# Mutational analysis of a nanobody against a Caballeronia glutaredoxin family protein

The target was a glutaredoxin family protein from an unclassified Caballeronia, possibly a single domain of it: MRADHAAHFVLYGRAWCHLCEDMRAELEPIAQRFGVAIEWIDIDDDPHLEARYNERVPVLMLDGVEVCEHRLDVDAVLAALASRRS

The starting binder was a nanobody (VHH): QVQLQESGGGLVQAGGSLRLSCAASGSVYNIYLAGWYRQAPGKEREFVATILKGGRTFYADSVKGRFTISRDNAKNTVYLQMNSLKPEDTAVYYCAVYDLPGGSYANIEEYWGQGTQVTVSS

The two are predicted to dock like this:
Amino acid sequence: MRADHAAHFVLYGRAWCHLCEDMRAELEPIAQRFGVAIEWIDIDDDPHLEARYNERVPVLMLDGVEVCEHRLDVDAVLAALASRRS
Amino acid sequence: QVQLQESGGGLVQAGGSLRLSCAASGSVYNIYLAGWYRQAPGKEREFVATILKGGRTFYADSVKGRFTISRDNAKNTVYLQMNSLKPEDTAVYYCAVYDLPGGSYANIEEYWGQGTQVTVSS
Repeated sequence: MRADHAAHFVLYGRAWCHLCEDMRAELEPIAQRFGVAIEWIDIDDDPHLEARYNERVPVLMLDGVEVCEHRLDVDAVLAALASRRS
Repeated sequence: QVQLQESGGGLVQAGGSLRLSCAASGSVYNIYLAGWYRQAPGKEREFVATILKGGRTFYADSVKGRFTISRDNAKNTVYLQMNSLKPEDTAVYYCAVYDLPGGSYANIEEYWGQGTQVTVSS
């Protein structure tokens, strides 16, 4: 694992989405603890993203790999973060 | 505080096997996740495997099918069974644990061992 690449989360969601808000809120303290940024992407801003993710939101990615969707899977998140430790 | 001690390293011929142990002692409350990492000379430390409290496991692609991580919660010990060893597996192997006191992920405590040498000769 190269030390010059910083991990970051991408959270696909949409406005007025309680599950999206819940996942974001639950993820925040974990992301802060590990120093990992969270990029929020509203899928309604891009027709390709809307078509791909639609009813699947929220969808959480870590460096392009899907970690979980709909509700936060803390085990999967922590394992993904641990696998990127160097 | 938690202290980790790795053991089981050594010199082995290519194709051979070793079993590493990582014993946790001290104020061990809730080892949520434990893992193995390795560092070869002149290289950065890299991930090998993790195991969560519930038994879920994750492996680096380079070791899948050859290495198996396991844990014995009664002994607060984590194991790495290494089969079909290759010279490329030569490294110092470190264990790390993530302890979750009080149930808050904001307060995850990370502990590392001092490492055990694994040398695989061709």

The site was a largely helical surface of the target. I30, F34, V74, L78, A79 and A82 gave it a hydrophobic character, while R33, D73, D75 and R85 supplied charges. Residues are numbered sequentially along each chain, without an antibody numbering scheme.

In the starting model, binder residues Y32, L33, Y105 and I108 gathered around target L78. The binder's CDR2 lay against target D75 and A79, and its framework met target A82, S83, R85 and S86. Salt bridges joined binder R56 to target D73 and binder E110 to target R85.

All structures were predicted, and every binding outcome was computed from them rather than measured. Each variant added one mutation to the running best and was compared with it.

## 1. L52P

L52P, in CDR2, raised predicted affinity and became the running best. Proline packed against target D75 as leucine had, and the backbone of binder G54 gained a hydrogen bond to that aspartate, although binder L33 lost contact with target A82. Proline restricts the backbone and may have held the loop in a shape suited to the new bond.

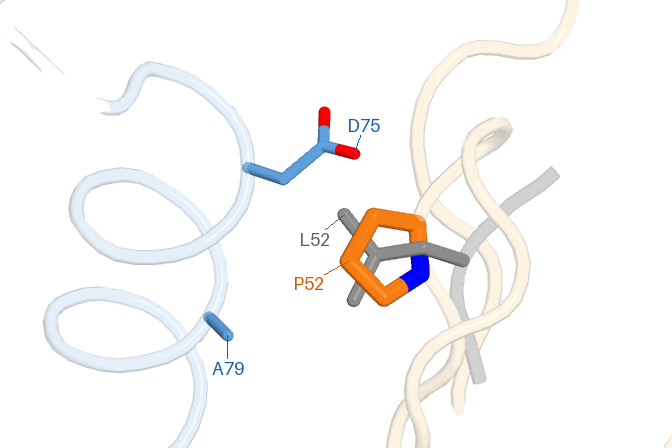
L52P beside target D75 and A79, with the old side chain in gray, the new one in orange and target residues in blue. Only one of the repeated predictions is pictured each time, with dashes for its possible hydrogen bonds; the text goes by what most predictions agree on, which may be fewer bonds.

## 2. F58W

Predicted affinity was higher with F58W, also in CDR2, and the mutation was carried forward. Phenylalanine had rested on target A79, whereas tryptophan covered A76 as well. Alanines leave a helix face fairly flat, which probably suited the broader ring.

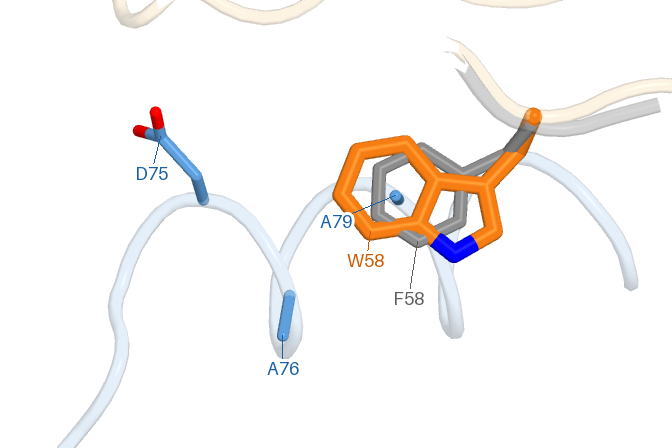
F58W with target D75, A76 and A79.

## 3. W58Y

W58Y left predicted affinity about the same, so tryptophan stayed. Tyrosine kept the contact with target A79 but not with A76. Reaching A76 therefore seemed an incomplete explanation for the advantage of tryptophan over phenylalanine.

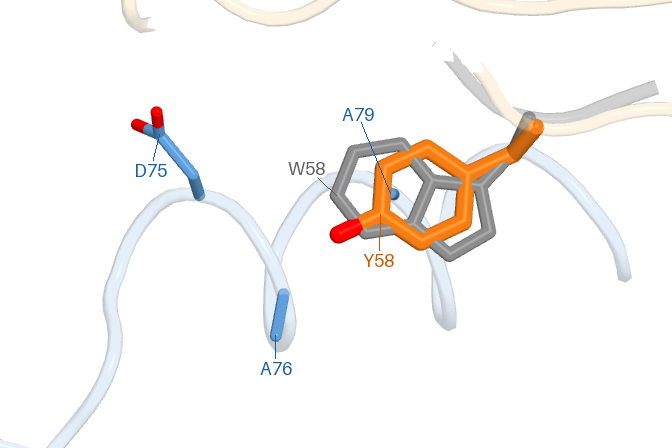
W58Y with target D75, A76 and A79.

## 4. E110Q

In CDR3, E110Q gave far lower predicted affinity and was discarded. The salt bridge to target R85 disappeared, and glutamine only grazed target R33. Binder Y37 also lost its packing on R85, while binder W58 gained contact with target D75. Loosening the hold on R85 was the likely cost.

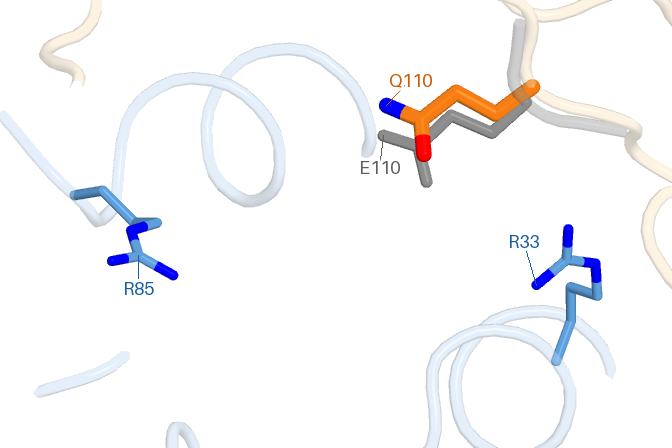
E110Q with target R33 and R85.

## 5. G54K

Predicted affinity was far lower for the CDR2 mutation G54K, which was not kept. Glycine had bonded to target D75 through its backbone, but the lysine variant could not be placed reliably on the target. Although lysine complements aspartate in charge, the loop may have lacked room for a side chain.

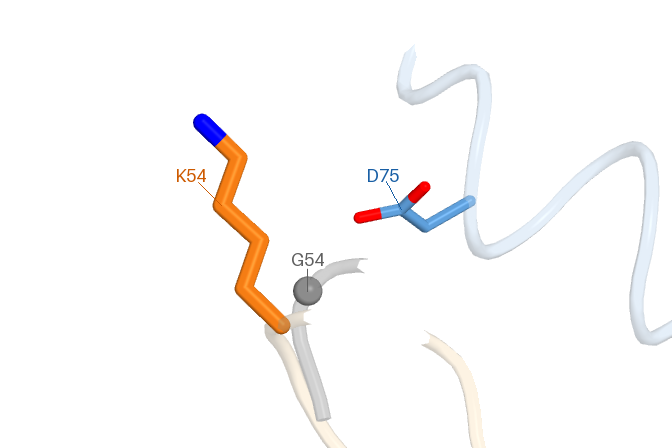
G54K beside target D75.

## 6. P52Y

P52Y sharply lowered predicted affinity, and proline was retained. Where proline had packed on target D75, no contacts could be assigned to tyrosine because the modelled complex was uncertain. A bulky ring might have crowded CDR2, or the loop might have needed proline's constraint.

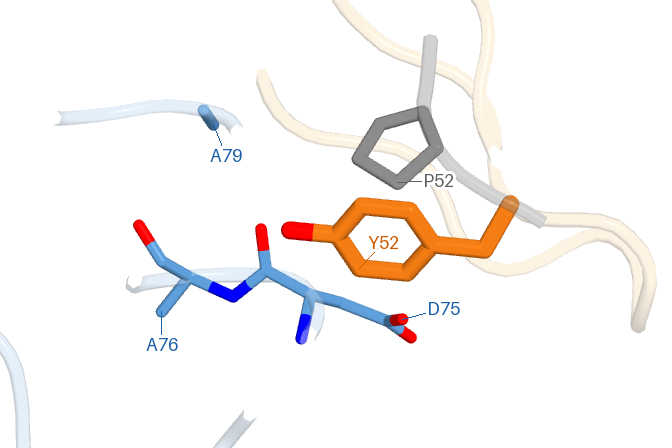
P52Y with target D75, A76 and A79.

## 7. E110D

With E110D, predicted affinity was essentially unchanged, and glutamate remained. The shorter acid still formed the salt bridge to target R85, which probably explained the tolerance. Binder V97 gained a backbone hydrogen bond to R85, and binder L33 and Y98 picked up target A79 and A82, respectively, while binder F47 lost A82. These shifts brought no net benefit.

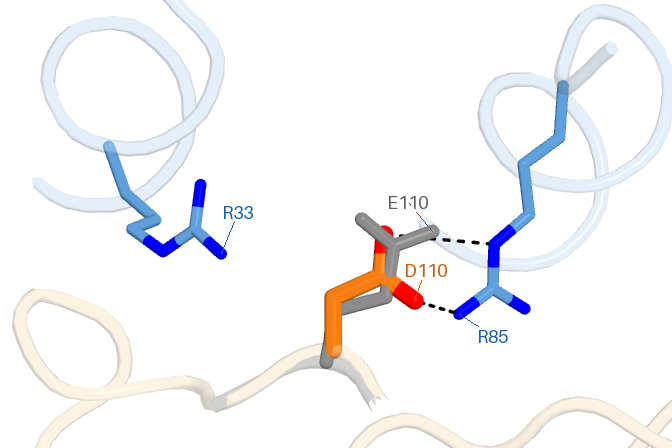
E110D with target R33 and R85.

## 8. E110R

Reversing the charge with E110R made predicted affinity much lower, and the variant was dropped. Arginine found no stable partner to replace the salt bridge, and binder Y37 again lost its packing on target R85. Repulsion between the arginines may have added to the loss.

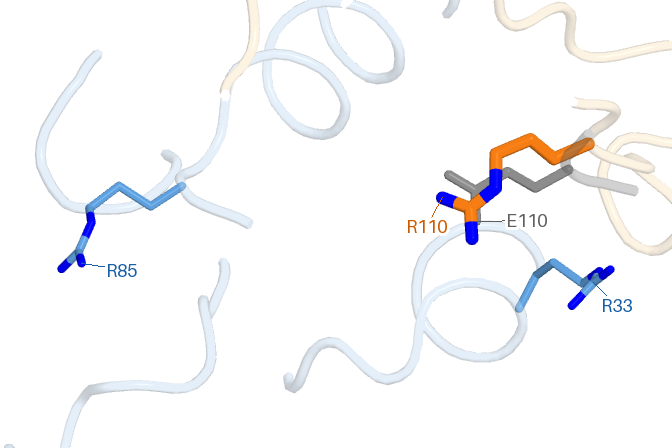
E110R with target R33 and R85.

## 9. Y32N

The CDR1 mutation Y32N lowered predicted affinity and was set aside. Tyrosine had packed against target V74, D75 and L78 and hydrogen-bonded to D75, whereas asparagine merely brushed L78. Binder I108 lost target L78 and binder Y37 lost target R85, although binder Y98 gained a hydrogen bond to R85. A small polar side chain probably covered this hydrophobic patch poorly.

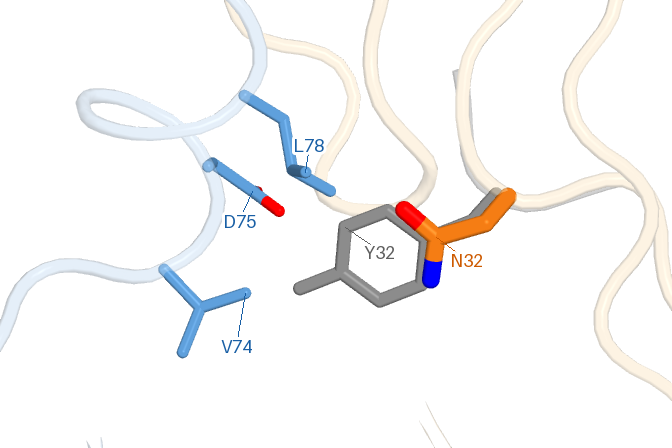
Y32N with target V74, D75 and L78.

## 10. P52H

P52H had far lower predicted affinity than the running best and was rejected. Proline's contact with target D75 gave way to a complex with no dependable binding geometry. With the leucine and tyrosine results, this suggested a preference for a compact, constrained residue.

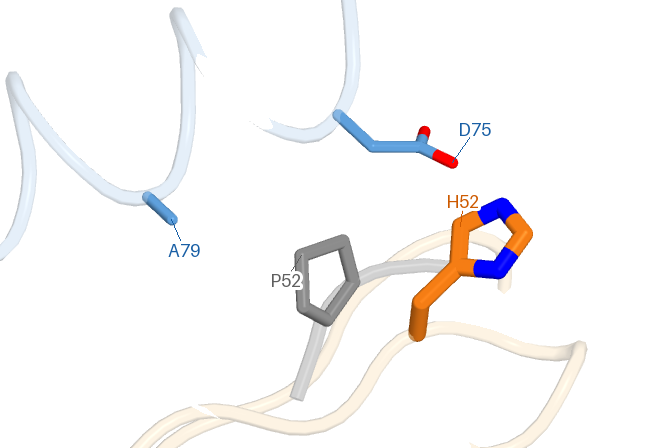
P52H with target D75 and A79.

## 11. I108L

Predicted affinity rose with I108L in CDR3, which entered the running best. Leucine preserved the backbone hydrogen bond to target R33 and the packing on target F34 and L78, and it also packed against R33. Binder T50 gained target A82 and binder A106 gained target P29, while binder Y32 stopped packing on target D75. Moving the side-chain branch away from the backbone may have let CDR3 settle more closely.

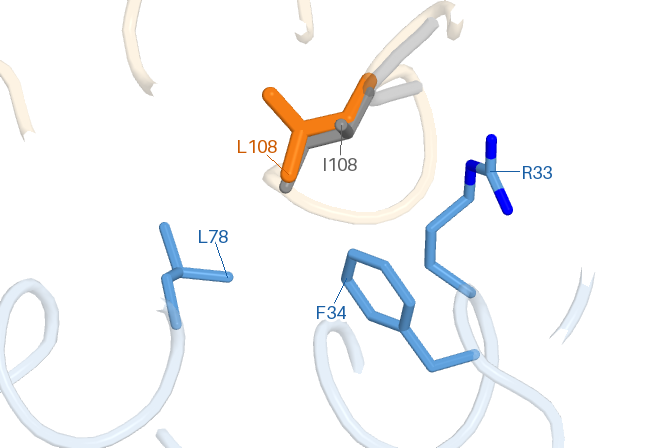
I108L with target R33, F34 and L78.

## 12. L33V

L33V, in CDR1, lowered predicted affinity greatly, so leucine was kept. Leucine had lain against target L78, but the valine variant yielded no trustworthy arrangement of the two proteins. Valine is shorter and branches nearer the backbone, so it may have fallen short of L78 or disturbed the loop.

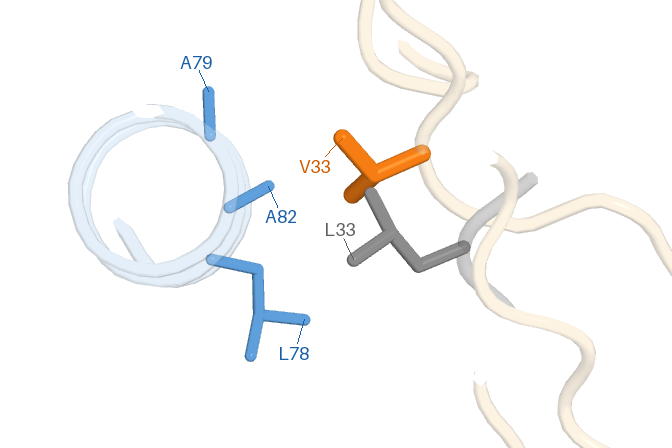
L33V with target L78, A79 and A82.

## 13. E109D

The CDR3 mutation E109D made little difference to predicted affinity and was not adopted. Glutamate had only skimmed target R33, and aspartate made no persistent contact. The position appeared peripheral to the interface.

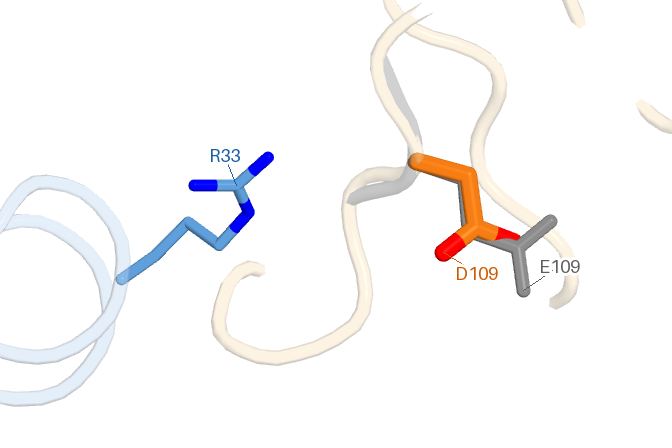
E109D beside target R33.

## 14. G54V

Far lower predicted affinity followed G54V, and glycine stayed. As with lysine, no reliable complex emerged, leaving the fate of the backbone bond to target D75 unknown. That such different side chains both fared badly suggested a need for glycine's small size or backbone freedom.

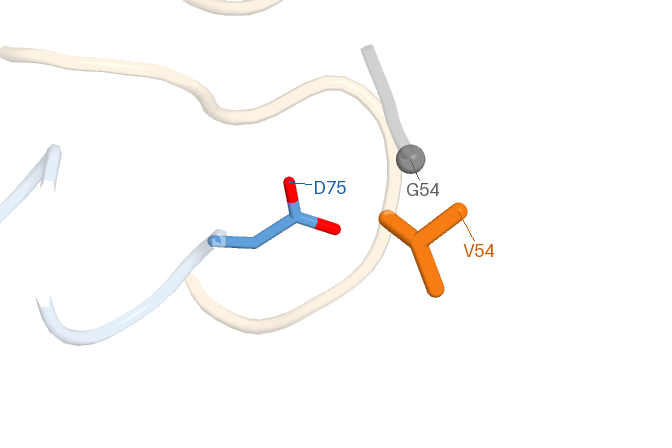
G54V beside target D75.

## 15. Y32L

Y32L held predicted affinity about level, and the running best kept tyrosine. Leucine packed on target L78 but gave up target V74 and the hydrogen bond to target D75. Contact with target P29 passed from binder A106 to Y105. Set against asparagine, this result implied that hydrophobic cover of L78 mattered more than the hydrogen bond.

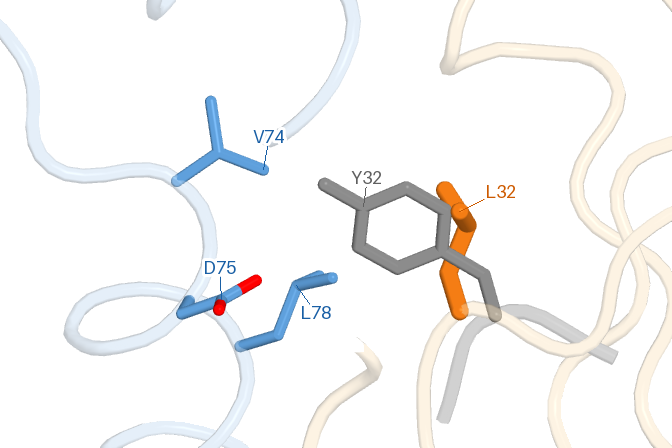
Y32L with target V74, D75 and L78.

## 16. E110F

Predicted affinity was about the same with E110F, which was not carried forward. Phenylalanine replaced the salt bridge with packing on target R85, while binder T50 lost target A82 and binder W112 lost R85. Aromatic rings can lie favorably against arginine. Across the variants at this position, engaging R85 seemed to matter more than carrying a negative charge.

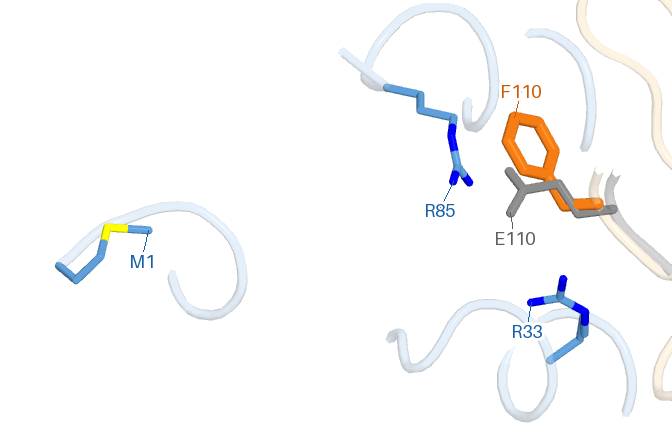
E110F with target M1, R33 and R85.

## 17. T50S

T50S, in CDR2, gave lower predicted affinity and was discarded. Threonine had packed against target A79 and A82, which serine scarcely reached. Binder Y32 also lost target V74 and its hydrogen bond to target D75, and binder A106 lost target P29. Threonine's methyl group probably filled space beside the alanines and helped seat the binder.

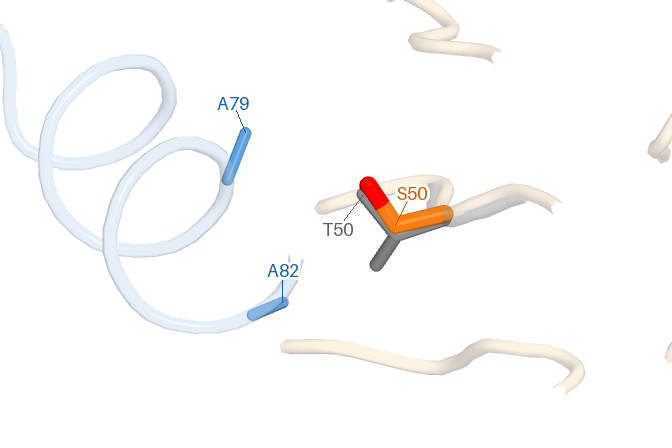
T50S with target A79 and A82.

## 18. R56V

Predicted affinity fell with the CDR2 mutation R56V, so arginine remained. The salt bridge to target D73 was lost, and valine made no lasting contact. Binder Y32 lost its hydrogen bond to target D75, while binder W58 gained target A80. This acidic part of the site appeared to favor a long, positive side chain.

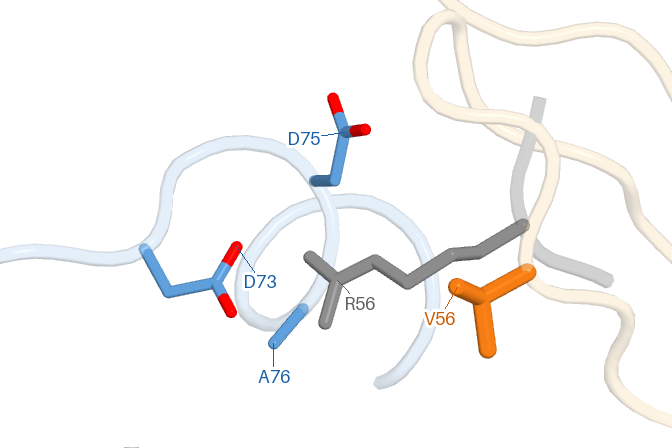
R56V with target D73, D75 and A76.

## 19. S104G

S104G, in CDR3, produced no clear change in predicted affinity and was not retained. Serine had made only glancing contact with target P29, and glycine made none consistently. The side chain probably contributed little.

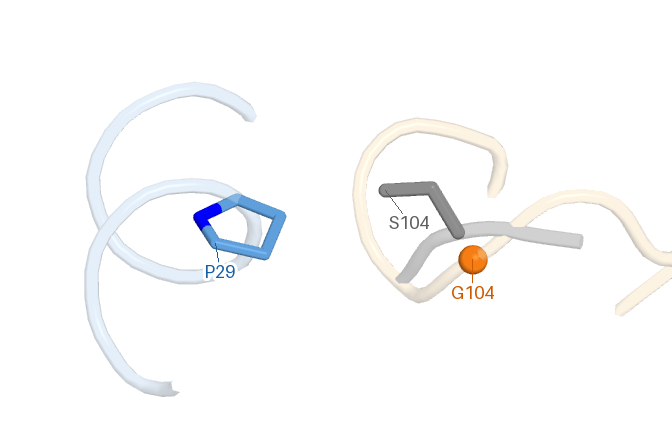
S104G beside target P29.

## The final design and the preferences of the site

The best design combined L52P, F58W and I108L: QVQLQESGGGLVQAGGSLRLSCAASGSVYNIYLAGWYRQAPGKEREFVATIPKGGRTWYADSVKGRFTISRDNAKNTVYLQMNSLKPEDTAVYYCAVYDLPGGSYANLEEYWGQGTQVTVSS

Its predicted affinity was far higher than that of the starting nanobody, and its interface was modelled with confidence.

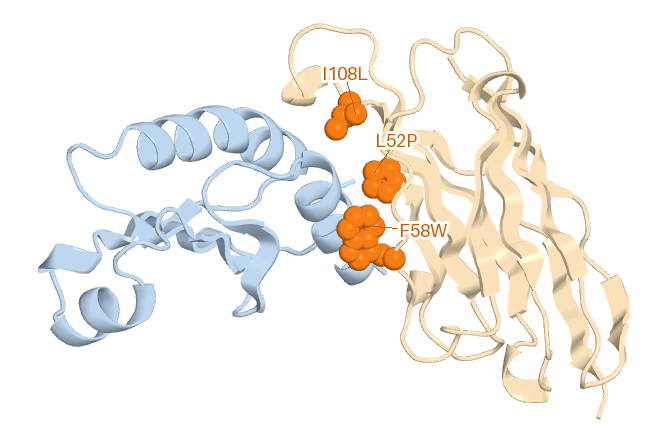
The final complex, with the target in pale blue, the binder in pale orange and the side chains changed by L52P, F58W and I108L as orange spheres.

The predictions favored close hydrophobic cover of the target's helices. Around target L78 and F34, this meant leucine at binder positions 33 and 108, with tyrosine or leucine at 32. Over the target's alanines, it meant threonine at binder position 50 and tryptophan or tyrosine at 58. Binder positions 104 and 109 tolerated the single mutation tried at each.

Near the target's acidic D73 and D75, the predictions favored binder P52, G54 and R56. Target R85 was best served by a side chain at binder position 110 that stayed engaged with it, whether an acid or phenylalanine. The predictions argued against aromatic rings at binder position 52, added side chains at 54, glutamine or arginine at 110, and the smaller replacements Y32N, L33V, T50S and R56V.